The target is a bacterial glutaredoxin: MTLQESDILVYTTKVCPYCHAAKGLLNQKGVKFKEIDVSDPVERLALIEKAKGRKTVPQIFIKSQHIGGYDDLKALDDRGELDPLLL

The starting binder is a nanobody, numbered sequentially along its chain: QVQLQESGGGLVQAGGSLRLSCTVSGRTSGVNLMGWFRQAAGKGREFVAAMSWRYGSTYHTDSVKGRFTISKDSAKNTMYLQMNSLKPEDTAVYYCAHIVPDLSIRNPENVDNWGQGTQVTVSS

Structure prediction before any mutation:
Amino acid sequence: MTLQESDILVYTTKVCPYCHAAKGLLNQKGVKFKEIDVSDPVERLALIEKAKGRKTVPQIFIKSQHIGGYDDLKALDDRGELDPLLL
Amino acid sequence: QVQLQESGGGLVQAGGSLRLSCTVSGRTSGVNLMGWFRQAAGKGREFVAAMSWRYGSTYHTDSVKGRFTISKDSAKNTMYLQMNSLKPEDTAVYYCAHIVPDLSIRNPENVDNWGQGTQVTVSS
């Protein structure tokens, strides 16, 4: 099964070091992802709905599962649990 | 799929007010983002305002900010657009919309269901 770009969503803003780190980690895994820039306040409404009221970036979703922010993504990777989600 | 029915449009003098309503029915458990778009004659549909249905956060486009207020009544499954200090440039057909949160909110092509539209005409 081929992982498509739309299977991974990363909500970001233009000035966001942890967003850069999250994208860097995903790039190291060789996966494509869709970046949703929520610097525009109206787009932040989409994030609020998807992240069950959370407003912070980054927010990462893999195959509709809410992973959380960079710390959550990193923790999954450190436990060896990220790679199976990307298959 | 949700079903949307607008009401409350009409003719009003500049400086006046109208309140639009949108009744939401059908499979309402999946409702997440609701909004208003408008279409002036000869133009595309443009974003006006949206709200998170569950969490209550709202956004109004700059041209209507301070004059229009999006809100809801959860008991009635109804969204409102209170339109104050109306101007002739607000003249348009106003559409209620259910918006998919995975995509850009401002883009009318990302709306998965539209109401029928209600005409608002603001005379000078």

All structures and effects on binding described here are computed predictions, not measurements.

## Step 1: position 32

The first mutation puts phenylalanine in place of Asn32, a binder CDR1 residue that rests against target Glu49. For binding to the target, it is predicted to be beneficial, and the variant becomes the template, the design on which further mutations are made and judged. Phe32 only grazes Glu49, while binder Val31 moves into contact with it. The ring may help by shaping the loop.

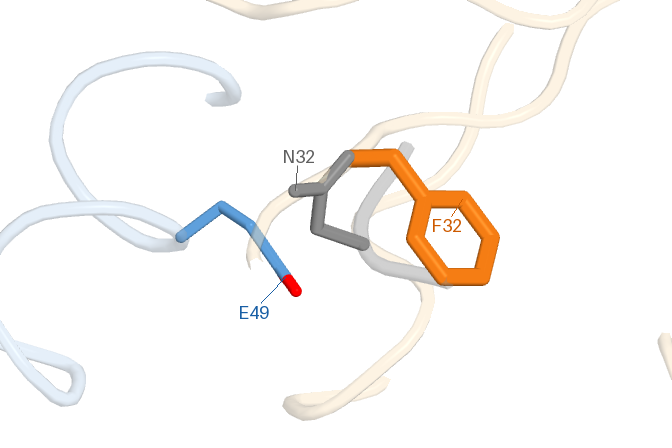
Phenylalanine (orange) in place of binder Asn32 (gray), with target Glu49 (blue). In every panel, a dashed line is a polar contact in that particular model; the text counts only contacts that most of the models share.

## Step 2: position 105

Leucine is tried in place of Ile105, in the binder's CDR3, which contacts target Val42, Glu43 and Ala46. Binding-wise, the variant is essentially unchanged in the prediction, so the template stays. Leucine retains the Val42 contact and a backbone hydrogen bond to Glu43, suggesting that isoleucine's exact shape matters little.

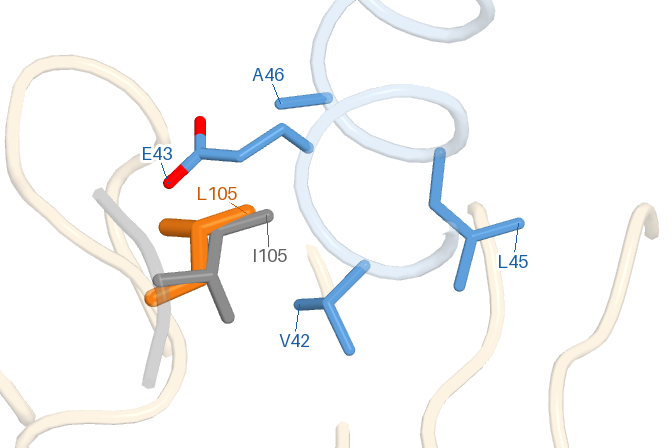
Leucine in place of binder Ile105, with target Val42, Glu43, Leu45 and Ala46.

## Step 3: positions 32, 102 and 104

The binder receives proline in place of Phe32, serine in place of Asp102 and alanine in place of Ser104. The old residues respectively graze target Glu49, form a salt bridge with Lys50 and hydrogen-bond to Glu43. The variant roughly keeps its predicted affinity and is not adopted. The salt bridge disappears, but Pro32 lies against Glu49 and Ala104 makes a backbone hydrogen bond to Glu43, so gains may offset losses.

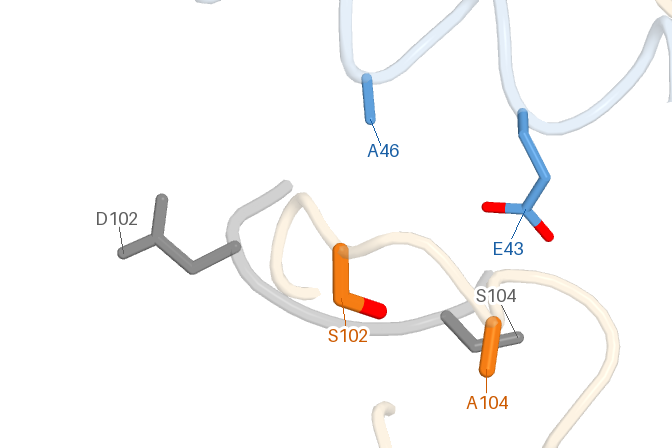
Serine and alanine in place of binder Asp102 and Ser104, with target Glu43 and Ala46 and the old binder overlaid on the new pose.

## Step 4: position 54

Asparagine goes in place of Arg54, a binder CDR2 residue with a backbone hydrogen bond to target Glu49. For target binding, the mutation is computed to be beneficial, and it enters the template. Asn54 keeps that bond and adds side-chain hydrogen bonding and close contact with Glu49, to which binder Phe32 gains a backbone hydrogen bond. The short amide probably fits around the glutamate better than the long arginine does.

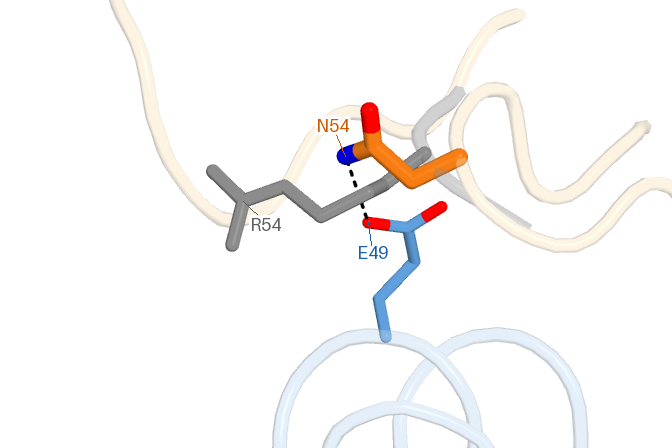
Asparagine in place of binder Arg54, with target Glu49.

## Step 5: position 105

This step puts alanine in place of binder Ile105, which touches target Val42 and Glu43 and has a backbone hydrogen bond to the latter. In terms of modelled binding, the variant is about unchanged, and the template keeps isoleucine. Ala105 makes only faint contact with either residue, so bulk here appears dispensable.

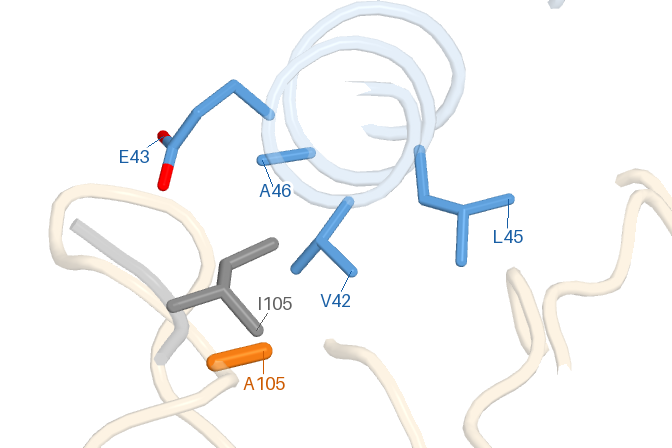
Alanine in place of binder Ile105, with target Val42, Glu43, Leu45 and Ala46.

## Step 6: positions 31, 105 and 106

The binder takes aspartate in place of Val31, leucine in place of Ile105 and glutamate in place of Arg106. Val31 contacts target Glu49 and Lys50, Ile105 contacts Val42 and Glu43, and Arg106 touches Val42 and forms a salt bridge with Asp40. The variant is predicted to lose much of its affinity and is dropped. No reliable binding arrangement emerges. Leucine alone was tolerated, so suspicion falls on the new carboxylates, which target Glu49 and Asp40 may repel.

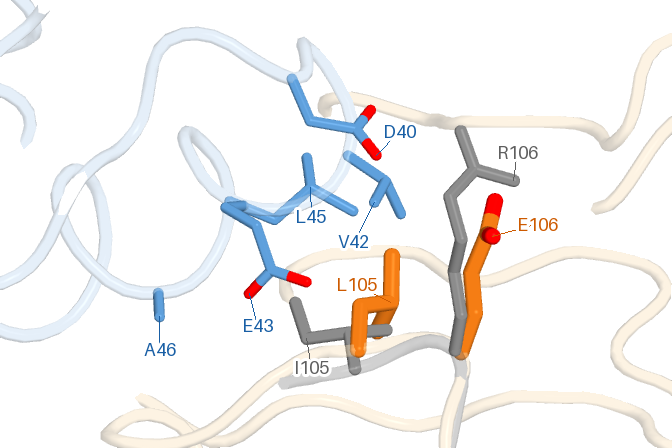
Leucine and glutamate in place of binder Ile105 and Arg106, overlaid on the template's pose, with target Asp40, Val42 and Glu43.

## Step 7: positions 52, 105 and 106

The binder mutations are glycine in place of Ser52, threonine in place of Ile105 and tryptophan in place of Arg106. Ser52 hydrogen-bonds to target Glu49, Ile105 meets Val42 and Glu43, and Arg106 pairs with Asp40. For binding, the combination is predicted to be detrimental, and the template stands. Trp106 still touches Val42, but the salt bridge and the hydrogen bonds from positions 52 and 105 are gone. Any of these losses could contribute.

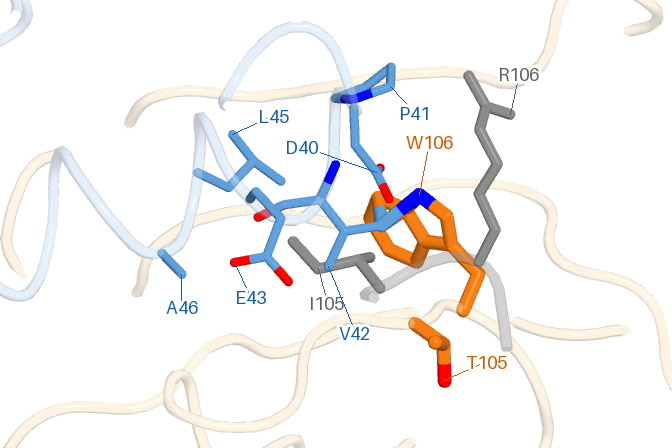
Threonine and tryptophan in place of binder Ile105 and Arg106, with target Asp40, Pro41, Val42 and Glu43.

## Step 8: positions 31, 54 and 103

Here the binder has isoleucine in place of Val31, arginine in place of Asn54 and alanine in place of Leu103. Val31 lies against target Glu49 and Lys50, Asn54 hydrogen-bonds to Glu49, and Leu103 brushes Glu43. Binding-wise, the variant is modelled as impaired and is set aside. Arg54 forms a salt bridge with Glu49, yet Ile31 has no stable contact and binder Phe32 loses its backbone bond. This fits the preference for asparagine in step 4, though the other mutations may share the blame.

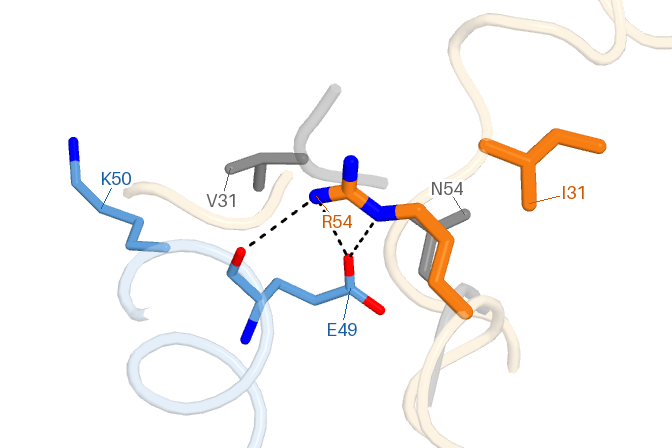
Isoleucine and arginine in place of binder Val31 and Asn54, with target Glu49 and Lys50.

## Step 9: position 50

Arginine is introduced in place of binder Ala50, a CDR2 residue just within reach of target Leu45. The variant loses predicted affinity sharply and is not kept. It cannot be placed on the target with confidence. A long, charged side chain probably finds neither room nor a partner beside this nonpolar surface.

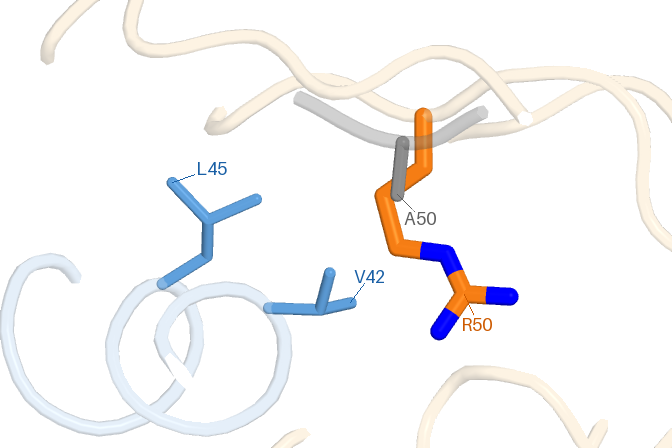
Arginine in place of binder Ala50, with target Val42 and Leu45.

## Step 10: positions 31, 59 and 103

The binder carries threonine in place of Val31, histidine in place of Tyr59 and alanine in place of Leu103. Val31 contacts target Glu49 and Lys50, Tyr59 covers Pro41 and Val42, and Leu103 skims Glu43. For binding to the target, the set is expected to be beneficial, and all three mutations join the template.

Thr31 stays against Glu49, and His59 additionally reaches target Leu45. Binder Pro101 gains a backbone hydrogen bond to target Tyr11, while binder Asp102 gains one to Lys34 and touches Leu9. The smaller Ala103 may let CDR3 settle against the target's strands, but it was also present in step 8, and no mutation can be credited alone.

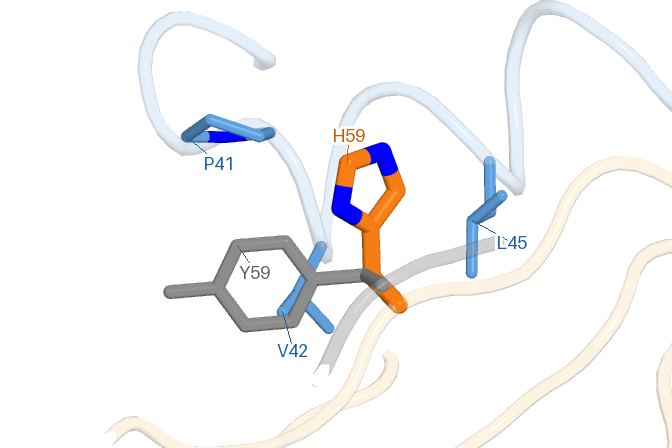
Histidine in place of binder Tyr59, with target Pro41, Val42 and Leu45.

## Step 11: positions 32, 33 and 53

This step gives the binder asparagine in place of Phe32, methionine in place of Leu33 and arginine in place of Trp53. Phe32 and Trp53 make backbone hydrogen bonds to target Glu49, and Leu33 sits against Leu45, Ala46 and Glu49. In predicted binding, the variant is severely impaired, and the template is retained. Asn32 and Met33 preserve the old contacts, whereas Arg53 loses its bond. That loss may matter, as may the removal of aromatic rings that could support the loops.

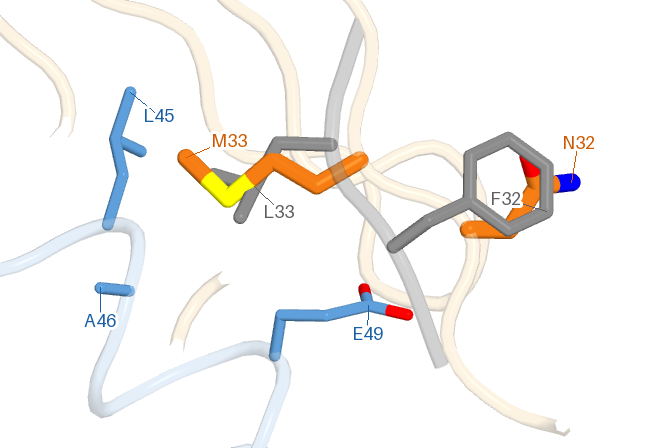
Asparagine and methionine in place of binder Phe32 and Leu33, with target Leu45, Ala46 and Glu49.

## Step 12: positions 33, 55 and 101

The binder receives lysine in place of Leu33, tryptophan in place of Tyr55 and tryptophan in place of Pro101. Leu33 contacts target Leu45, Ala46 and Glu49; Tyr55 spans Ile48, Glu49, Lys52 and Gly53; and Pro101 meets Tyr11, Ala46 and Lys50. The variant suffers a large loss of computed affinity and is discarded. It yields no dependable model of the complex. A buried charge at 33 and crowding by either tryptophan are plausible causes.

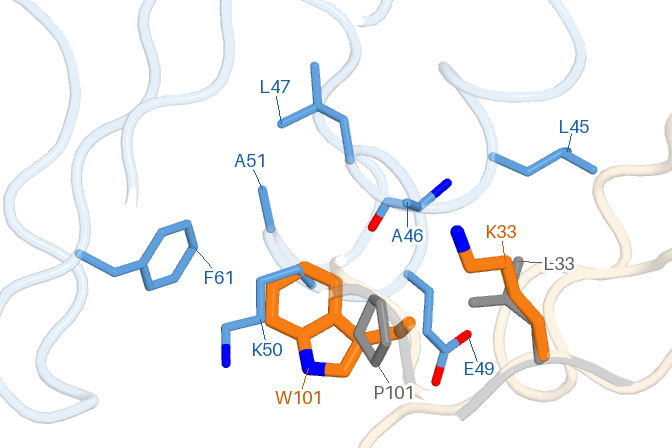
Lysine and tryptophan in place of binder Leu33 and Pro101, overlaid on the template's pose, with target Leu45, Ala46, Glu49 and Lys50.

## Step 13: position 32

Aspartate goes in place of binder Phe32, which has a backbone hydrogen bond to target Glu49. For binding, the mutation is predicted to be strongly detrimental, and phenylalanine stays. Asp32 brings its negative charge close to that of Glu49. Repulsion is a likely cause, perhaps compounded by loss of the ring.

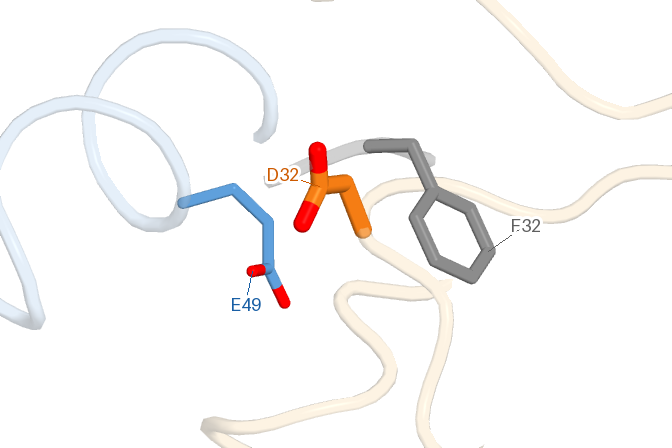
Aspartate in place of binder Phe32, with target Glu49.

## Step 14: positions 30, 31 and 32

The binder's CDR1 takes lysine in place of Gly30, histidine in place of Thr31 and histidine in place of Phe32. The old residues meet target Glu49 through a glancing contact, a close contact and a backbone hydrogen bond, respectively. Binding-wise, the variant is predicted to be impaired and is not carried forward. Lys30 forms no salt bridge, His31 hydrogen-bonds to the Glu49 backbone, and His32 keeps the existing bond. Binder His59 loses touch with target Pro41, but the contacts offer no clear explanation.

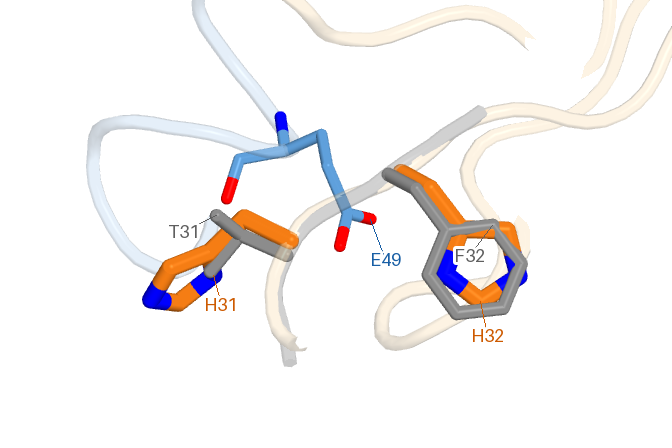
Histidines in place of binder Thr31 and Phe32, with target Glu49.

## Step 15: position 104

Aspartate is tried in place of binder Ser104, which hydrogen-bonds to target Glu43. The variant is expected to lose a great deal of affinity, so serine remains. Asp104 has no lasting target contact, and binder Leu33, Phe47 and Pro101 lose their links to target Ala46, Val42 and Tyr11, respectively. Since alanine was tolerated within step 3, repulsion from Glu43 is a likelier cause than the missing hydroxyl.

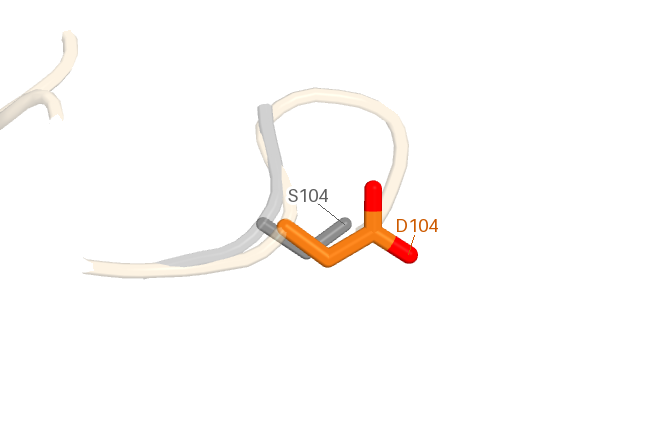
Aspartate in place of binder Ser104, with the old binder overlaid on the new pose.

## Step 16: position 32

The sole mutation is asparagine in place of binder Phe32, a backbone hydrogen-bond partner of target Glu49. For target binding, it is modelled as highly detrimental and is rejected. The bond survives and contacts elsewhere shift only modestly, so they hardly explain the drop. Together with step 1, this suggests that the nonpolar ring supports the loop. The mutation could also account for much of the loss in step 11.

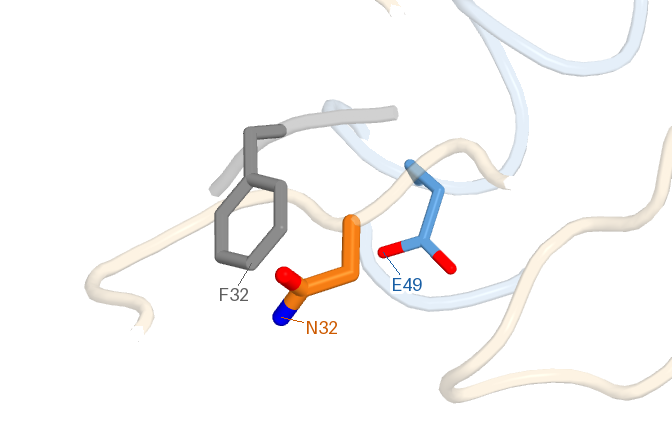
Asparagine in place of binder Phe32, with target Glu49.

## Step 17: position 57

Alanine is put in place of binder Ser57, a CDR2 residue lying against target Ile48. In computed binding, the variant is impaired, and the template keeps serine. Ala57 still touches Ile48, while binder His59 parts from target Pro41. The hydroxyl may help position this stretch of CDR2, although the contacts do not establish that.

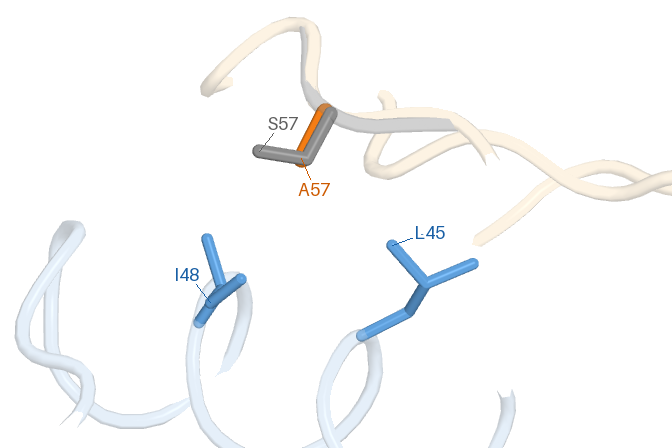
Alanine in place of binder Ser57, with target Leu45 and Ile48.

## The resulting design and the target's preferences

The best design is the template from step 10, which is predicted to bind far better than the starting nanobody. It carries Thr31, Phe32, Asn54, His59 and Ala103, and its interface is modelled with moderate confidence.

Its sequence is: QVQLQESGGGLVQAGGSLRLSCTVSGRTSGTFLMGWFRQAAGKGREFVAAMSWNYGSTHHTDSVKGRFTISKDSAKNTMYLQMNSLKPEDTAVYYCAHIVPDASIRNPENVDNWGQGTQVTVSS

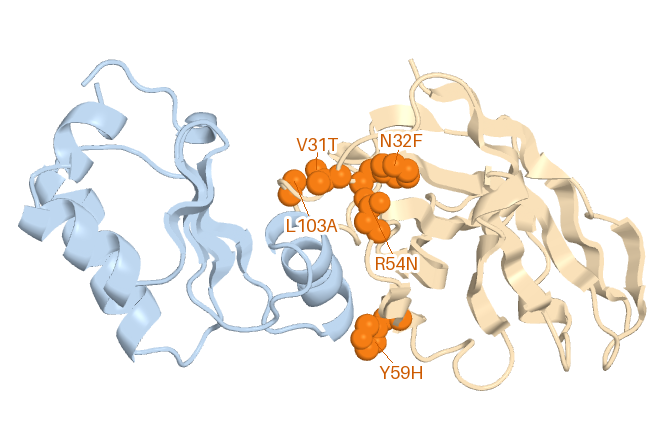
The whole final complex, with the target pale blue, the binder pale orange and the side chains that differ from the start as orange spheres.

The predictions favor a binder that surrounds target Glu49 with uncharged hydrogen-bonding groups: the backbone at binder positions 32, 53 and 54, and the short side chains of Ser52 and Asn54. At binder position 32 they favor phenylalanine over asparagine or aspartate, with proline tolerated in one combination. Along the target helix, binder Leu33 covers Leu45 and Ala46, Phe47 and His59 meet Val42, and Tyr55 and Ser57 meet Ile48. Nonpolar or ring-shaped side chains supply most of this contact, although serine is preferred to alanine at 57.

In CDR3, the favored design pairs Arg106 with target Asp40, Ser104 with Glu43 and Pro101 with Tyr11. The salt bridge from binder Asp102 to target Lys50 appears replaceable, and position 105 accepts isoleucine, leucine or alanine. The predictions argue against acidic residues facing target Glu43 or Glu49, and against a large, charged residue at binder position 50. Less certainly, since the evidence comes from combined mutations, they also disfavor replacing Arg106, putting a charge at 33 or adding bulk at 55 and 101.